# Side-chain replacements in a minibinder against a PAAR motif protein

A phenylalanine on a loop of the Burkholderiaceae PAAR motif protein marked the site for an 88-residue minibinder. Around it lay loops rich in methionines and acidic residues. All structures and binding effects described here were computed, and none was measured.

Target sequence: MNRALIKQWDRTTVGGIVTEGVEDMEHEGTRLSFLYAKVSCPVCKTEGIIAPSGARSDDDFMMMNQRPALEFDICECKCEPKPLVLASQHDMTM

Starting binder: QLTHQQRQQQIKELTERLAPEALAEALEKFSGAKSVTLRQLQSTFLLNLLAKVAKEGVSIREASKFLERALEAVTPELRRYAERKANQ

Predicted structure:
């Protein structure tokens, strides 16, 4: 099953917000995000990062030298269980 | 039903067919700009091609090597364009 690409400002399951995206790569005016991009989490009040989750290939397509962040990647913040990152768009999938 | 090899060939041909449109759109986007970097042109071309391929129901994973080949193929032209704009 294909997983949607994450954008800057996408949310986690607990309301965290992805705060970083790839310069000059926008889907409908909002930057596509990337693995290890920062996430501001309002629940644990820490800054997390997007970590890879599920079946991910080592040969992921590189978007200008950044690996894509994908729907259901993990937010590595202090929350337990770790929140999942949710995609706002499903046109572009991997 | 298509074999893996036939599917790959279809994706290759699709990507090659869409690349000129993606290139034209990238150059047009910056046609009025005083300058543009190679990175900006490459990013815009890649995004345009990726979006076009995705609209045809092909995942980025399936198309990835052809997207990279297409970018490599157009990069000399993008570099020349960027250099002309930067040196005006």
């Amino acid at each position: 099953m294909n997983r949607a690409l994450i954008k800057q400002w996408d949310r986690t399951t607990v309301g965290g917000i992805v705060t970083e995206g790839v310069e000059d790569m926008e889907h409908e005016g909002t930057r596509l995000s990337f693995l290890y991009a920062k996430v501001s989490c309002p629940v644990c009040k820490t800054e997390g990062i997007i970590a890879p989750s599920g079946a991910r290939s080592d040969d992921d397509f590189m978007m200008m030298n950044q690996r894509p962040a994908l729907e259901f990647d993990i937010c590595e913040c202090k929350c337990e269980p770790k929140p999942l990152v949710l995609a706002s768009q499903h046109d572009m999938t991997m | 039903q298509l074999t893996h090899q036939q599917r790959q060939q279809q994706i290759k041909e699709l990507t090659e067919r869409l690349a000129p449109e993606a290139l034209a759109e990238a150059l047009e986007k910056f046609s009025g700009a005083k300058s543009v970097t190679l990175r900006q042109l490459q990013s815009t071309f890649l995004l345009n091609l990726l979006a076009k391929v995705a609209k045809e129901g092909v995942s980025i994973r399936e198309a990835s090597k052809f997207l990279e080949r297409a970018l490599e193929a157009v990069t000399p032209e993008l570099r020349r364009y960027a250099e002309r704009k930067a040196n005006q």

Helices 2 and 3 of the binder met the target's Phe61. Helix 2 also reached target Asp24 to Glu26, while helix 3 lay against target Met92 to Met94. Each mutant was made from, and compared with, the current lead, the best design up to that point.

## Leu50Trp

Binder Leu50, on helix 2, rested against target Phe61 and Met92. With tryptophan in its place, the mutant ranked worse. No reliable pose emerged, perhaps because the broad indole ring could not fit between those residues.

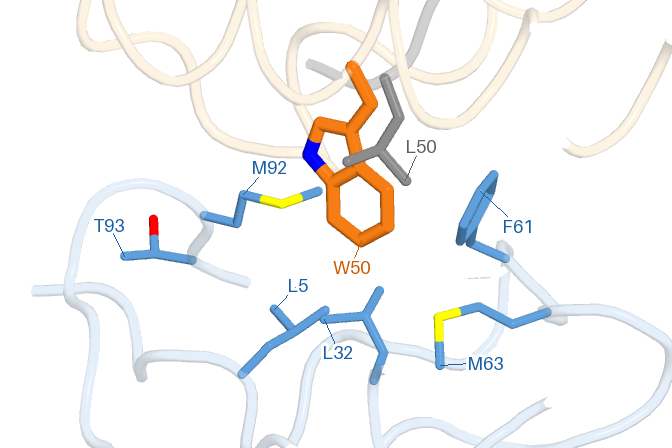
Leu50Trp near target Phe61, Met63 and Met92, with the old side chain gray, the new one orange and target residues blue. These views use one predicted model apiece and draw its polar contacts as dashes; the discussion ignores those that don't recur across predictions.

## Leu46Phe and Glu68Asp

Binder Leu46 on helix 2 and Glu68 on helix 3, both touching target Phe61, became phenylalanine and aspartate. The pair was inferior by the score. The binder could not be placed with confidence, and either the added bulk or the shortened acid may have been responsible.

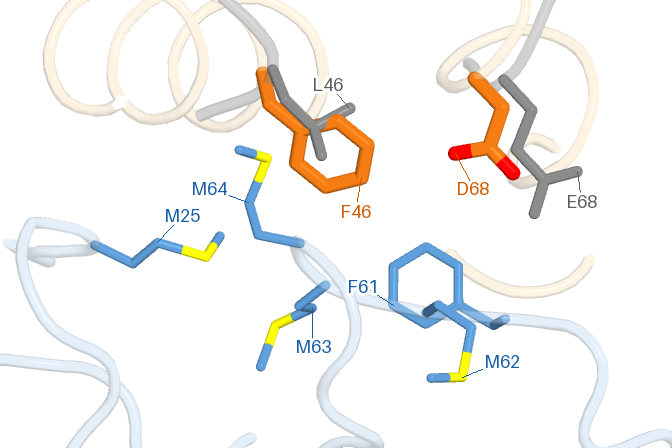
Leu46Phe and Glu68Asp with target Met25 and Phe61 to Met64.

## Ser64Phe

Phenylalanine replaced binder Ser64, a small helix 3 residue lying against target Phe61. The mutant was predicted to bind worse. Its pose was uncertain, suggesting that the new ring competed for space with the target's own.

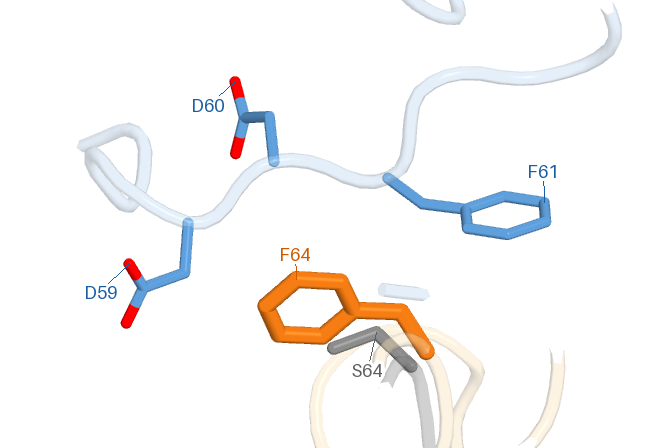
Ser64Phe beside target Asp59, Asp60 and Phe61.

## Leu50Met

Binder Leu50, between target Phe61 and Met92, was changed to methionine. The modelled interface improved greatly, and this mutant became the current lead. Met50 kept both partners and added target Met63. Binder Leu46 gained target Met63 and Met64, and binder Ala54 gained target Met92, although binder Ile60 lost target Leu5. A flexible, unbranched chain probably fitted this hydrophobic space better than branched leucine or rigid tryptophan.

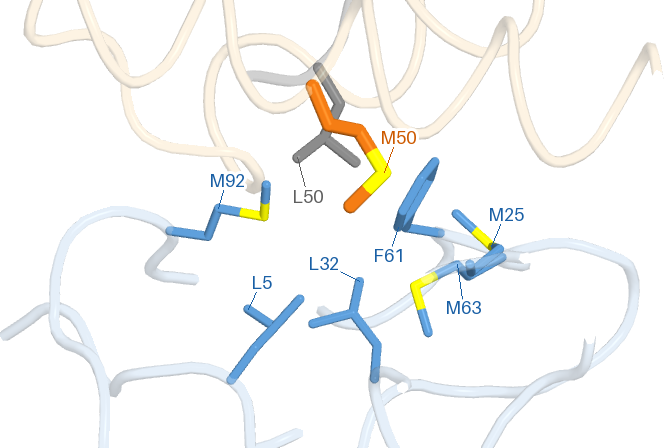
Leu50Met among target Phe61, Met63 and Met92.

## Arg39Tyr and Ile60Val

Binder Arg39 on helix 2 touched target Met64 and hydrogen-bonded to its backbone, while Ile60 on helix 3 contacted target Phe61 and Met92 to Met94. With tyrosine and valine there, the mutant ranked far worse. Tyr39 kept the contact without the hydrogen bond. Val60 retained a backbone hydrogen bond to target Thr93 but no longer packed against it. Either loss could have mattered.

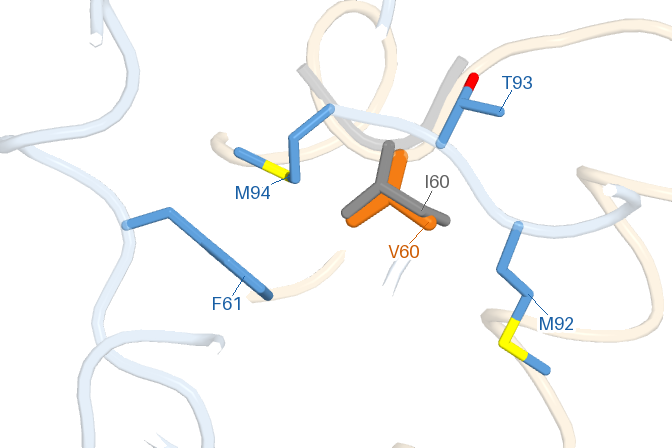
Ile60Val with target Phe61, Met92, Thr93 and Met94.

## Glu68Val

Valine replaced binder Glu68, which touched target Phe61 and hydrogen-bonded to the backbone of target Met62. The ranking hardly moved, and glutamate stayed. Val68 still met Phe61, so the hydrogen bond appeared dispensable. Elsewhere, binder Leu47 gained target Leu32, and binder Leu46 left target Phe61.

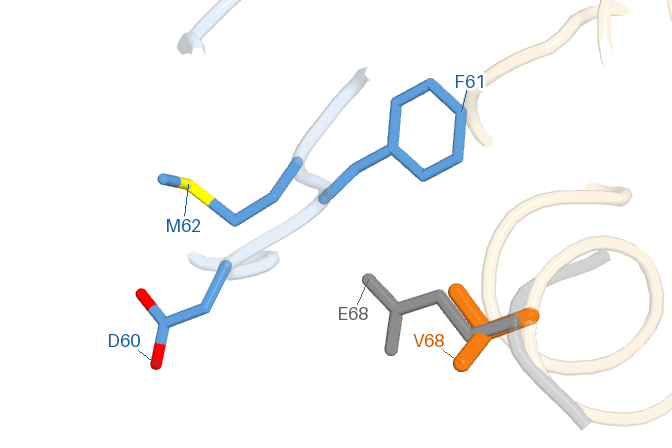
Glu68Val next to target Asp60, Phe61 and Met62.

## Arg39Lys

Binder Arg39, hydrogen-bonded to the backbone of target Met64, became lysine. The mutant was about equal by the score and was not kept. Lys39 only grazed Met64, which suggested that this bond was not essential, at least while a long, positive side chain remained.

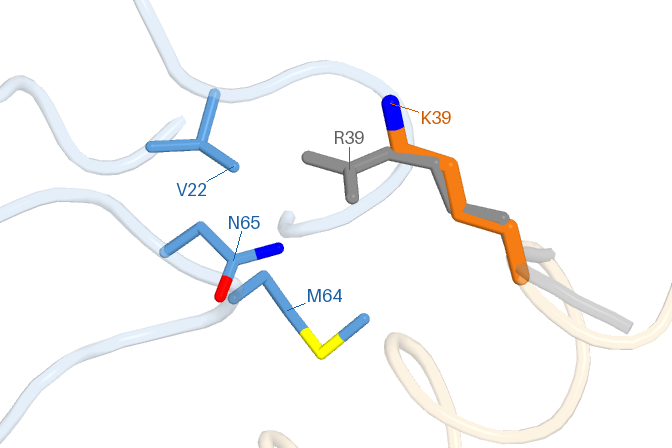
Arg39Lys near target Val22, Met64 and Asn65.

## Gln40Val and Arg61His

Valine replaced binder Gln40, on helix 2 against target Asp24, and histidine replaced binder Arg61, on helix 3 against target Met94. The modelled interface deteriorated sharply. Both contacts survived, His61 hydrogen-bonded to target Ser57, and binder Arg39 lost its bond to target Met64. These shifts did not explain so large a decline, though removing a positive charge near acidic loops may have contributed.

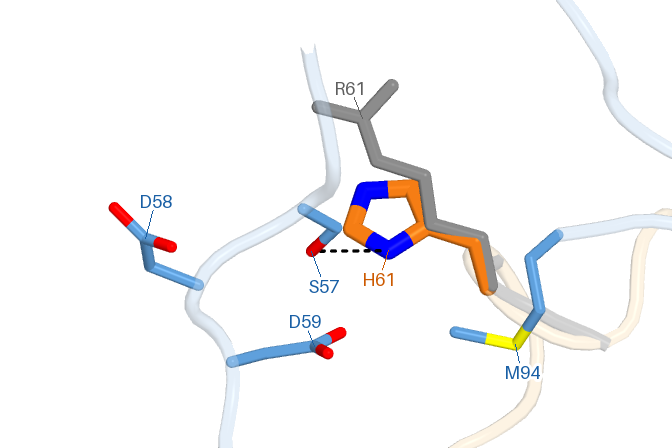
Arg61His with target Ser57, Asp58, Asp59 and Met94.

## Leu47Phe

Binder Leu47, on helix 2 against target Met25 and Glu26, was enlarged to phenylalanine. The replacement was expected to hurt binding. Yet the ring added target His27 and Met92, and binder Ser43 gained a hydrogen bond to the backbone of target Glu23. Crowding of this partly polar loop may have outweighed the extra contacts.

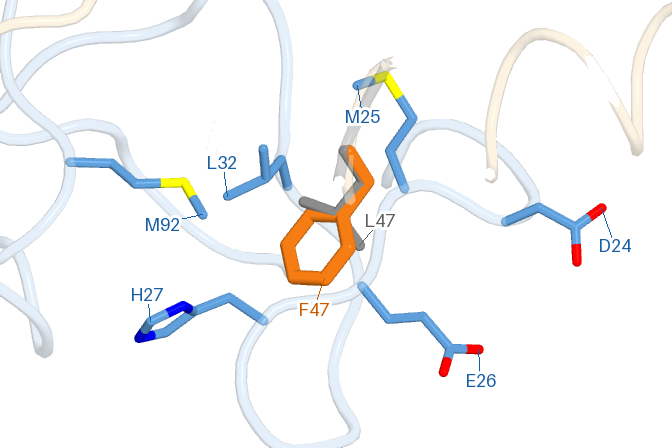
Leu47Phe beside target Met25, Glu26, His27 and Met92.

## Ser43Ala and Ser59Thr

Binder Ser43, on helix 2 against target Asp24, became alanine, and binder Ser59, a loop residue brushing target Asn2 and Thr93, became threonine. The mutant ranked better and took over as the current lead. Ala43 added target Met64, while Thr59 remained peripheral. Binder Arg39 moved its hydrogen bond to the backbone of target Glu23 and formed a salt bridge with Asp24, and binder Leu46 lost target Met63 and Met64. A methyl group plausibly suited the nearby methionine, but neither replacement was tested alone.

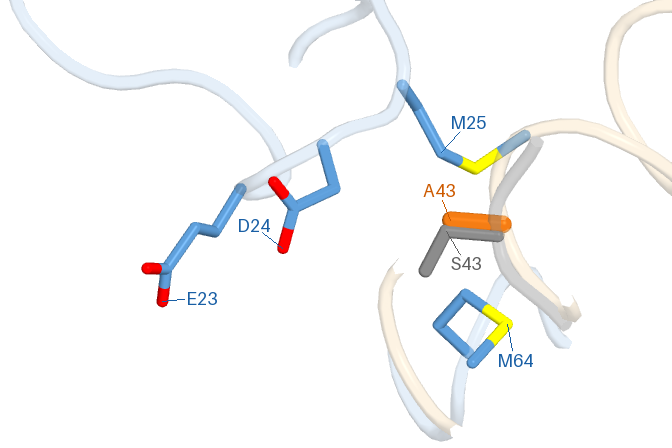
Ser43Ala with target Glu23, Asp24, Met25 and Met64.

## Leu47Ala

Binder Leu47, by now touching target Met25, Glu26, His27 and Met92, was shortened to alanine. This mutant was predicted to bind better and became the current lead. Ala47 touched only Met25, and binder Arg39 lost its salt bridge. Taken with the phenylalanine result, this suggested that a small side chain let helix 2 settle more comfortably against the loop.

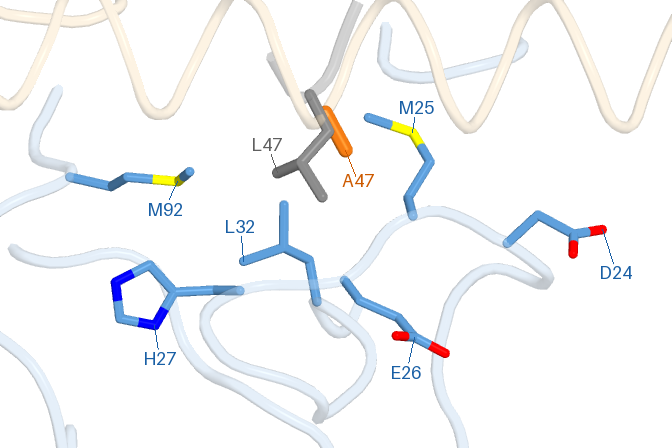
Leu47Ala near target Met25, Glu26, His27 and Met92.

## Ala43Ile and Glu68Arg

Isoleucine replaced binder Ala43, between target Asp24 and Met64, and arginine replaced binder Glu68, beside target Phe61. The result was far inferior by the score. Ile43 added target Met25, but Arg68 found no stable partner. Binder Gln40 and Gln42 lost their contacts, although binder Lys55 gained salt bridges to target Glu28 and Asp91. Either the branched side chain or the charge reversal may have shifted the binder.

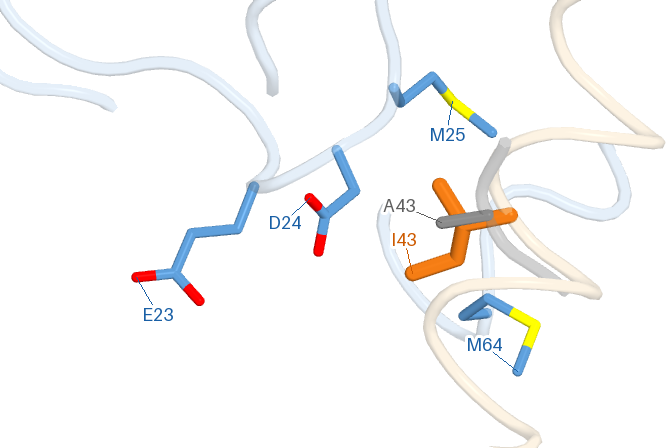
Ala43Ile among target Asp24, Met25 and Met64.

## Ala43Trp

Binder Ala43, against target Asp24 and Met64, was next changed alone to tryptophan. The modelled interface deteriorated. The indole spread over target Val22 to Met25 as well as Met64, while binder Met50 lost target Met63. Bulk here probably disturbed the packing further along helix 2.

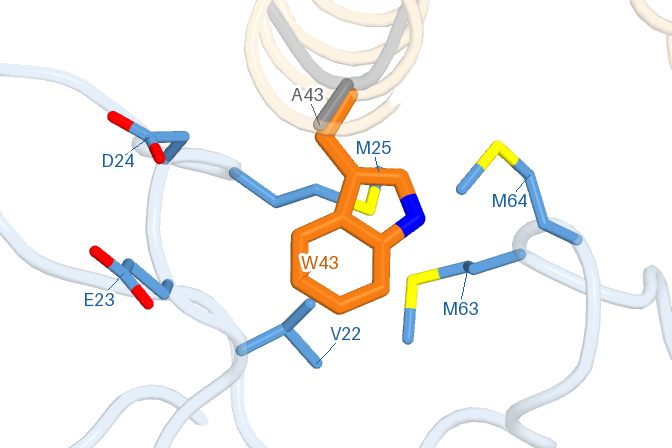
Ala43Trp with target Val22 to Met25, Met63 and Met64.

## Gln40Arg and Ile60Pro

Binder Gln40, touching target Asp24, became arginine, and binder Ile60, whose backbone paired with that of target Thr93, became proline. The mutant ranked far worse and gave no dependable pose. Proline lacks an amide hydrogen and could have broken the backbone pairing, although the arginine may also have contributed.

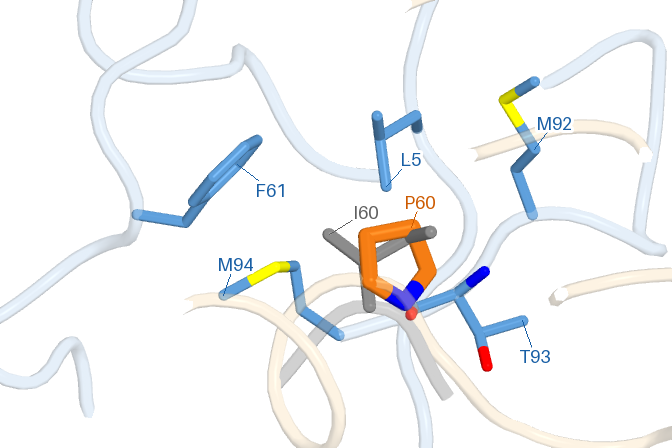
Ile60Pro, laid onto the earlier design's pose, with target Phe61 and Met92 to Met94.

## Met50Tyr

Tyrosine replaced binder Met50 amid target Phe61, Met63 and Met92. Predicted binding was much worse, and the binder's placement became uncertain. As with tryptophan, a rigid ring seemed ill suited to this space, and burying a hydroxyl may have added to the cost.

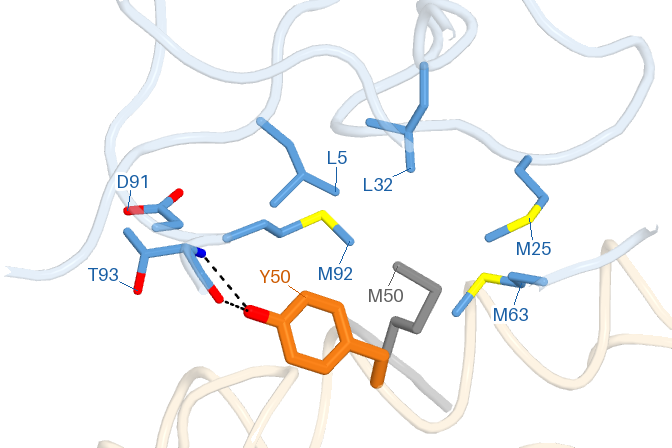
Met50Tyr near target Met25, Met63 and Met92.

## Leu67Val

Binder Leu67 on helix 3, whose partner was target Phe61, was trimmed to valine. This was expected to hurt binding severely. No convincing complex was obtained. Valine may have been too short to reach the ring, and it also favors helices less than leucine does.

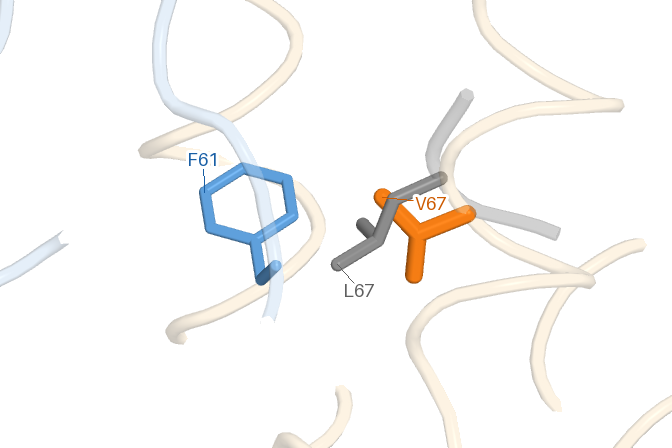
Leu67Val beside target Phe61.

## Ala43Asp and Met50Trp

Aspartate replaced binder Ala43, next to target Asp24 and Met64, and tryptophan replaced binder Met50, next to target Phe61, Met63 and Met92. The mutant was far inferior by the score, with no trustworthy pose. Tryptophan had already fared poorly at position 50, and repulsion between the two aspartates may have compounded the problem.

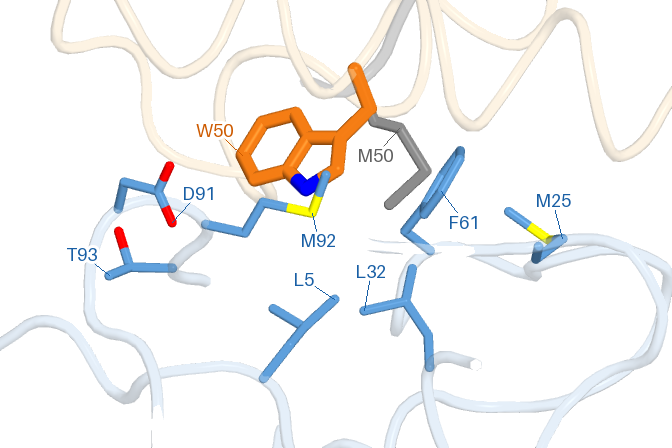
Met50Trp, laid onto the earlier design's pose, with target Met25, Phe61 and Met92.

## The final design and what the target wants

The best design carried Ser43Ala, Leu47Ala, Leu50Met and Ser59Thr. It ranked far better than the start, and its interface was predicted with confidence.

Final binder: QLTHQQRQQQIKELTERLAPEALAEALEKFSGAKSVTLRQLQATFLANLMAKVAKEGVTIREASKFLERALEAVTPELRRYAERKANQ

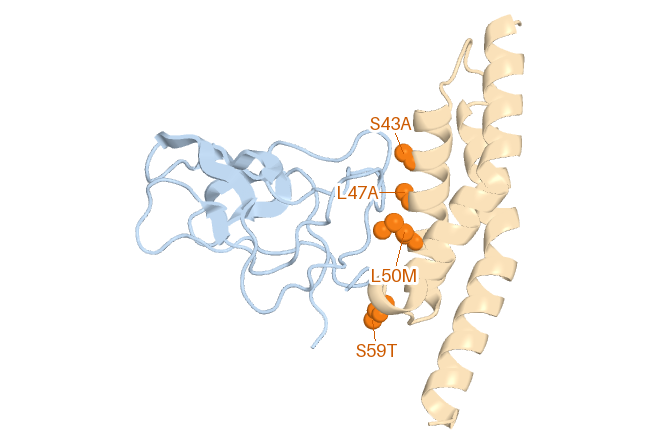
The whole final complex, with the target pale blue, the binder pale orange and side chains that differ from the start as orange spheres.

The predictions favored a close, largely hydrophobic fit around target Phe61 and the neighboring methionines. On the binder, this meant flexible methionine at position 50, leucine at 67 and a small residue such as serine at 64. Binder Ile60 supplied both packing and a backbone hydrogen bond to target Thr93. Mutants that changed it, or binder Gln40, Leu46 or Arg61, all ranked lower, but each carried a second replacement, leaving individual roles uncertain.

Facing target Asp24 and Met25, the predictions favored alanine at binder position 47 and, less certainly, at 43. Binder position 39 tolerated lysine, and 68 tolerated valine. They disfavored aromatic rings at 43, 47, 50 and 64, and shortening Leu67 to valine. Extra contacts from a larger side chain were no assurance of better predicted binding.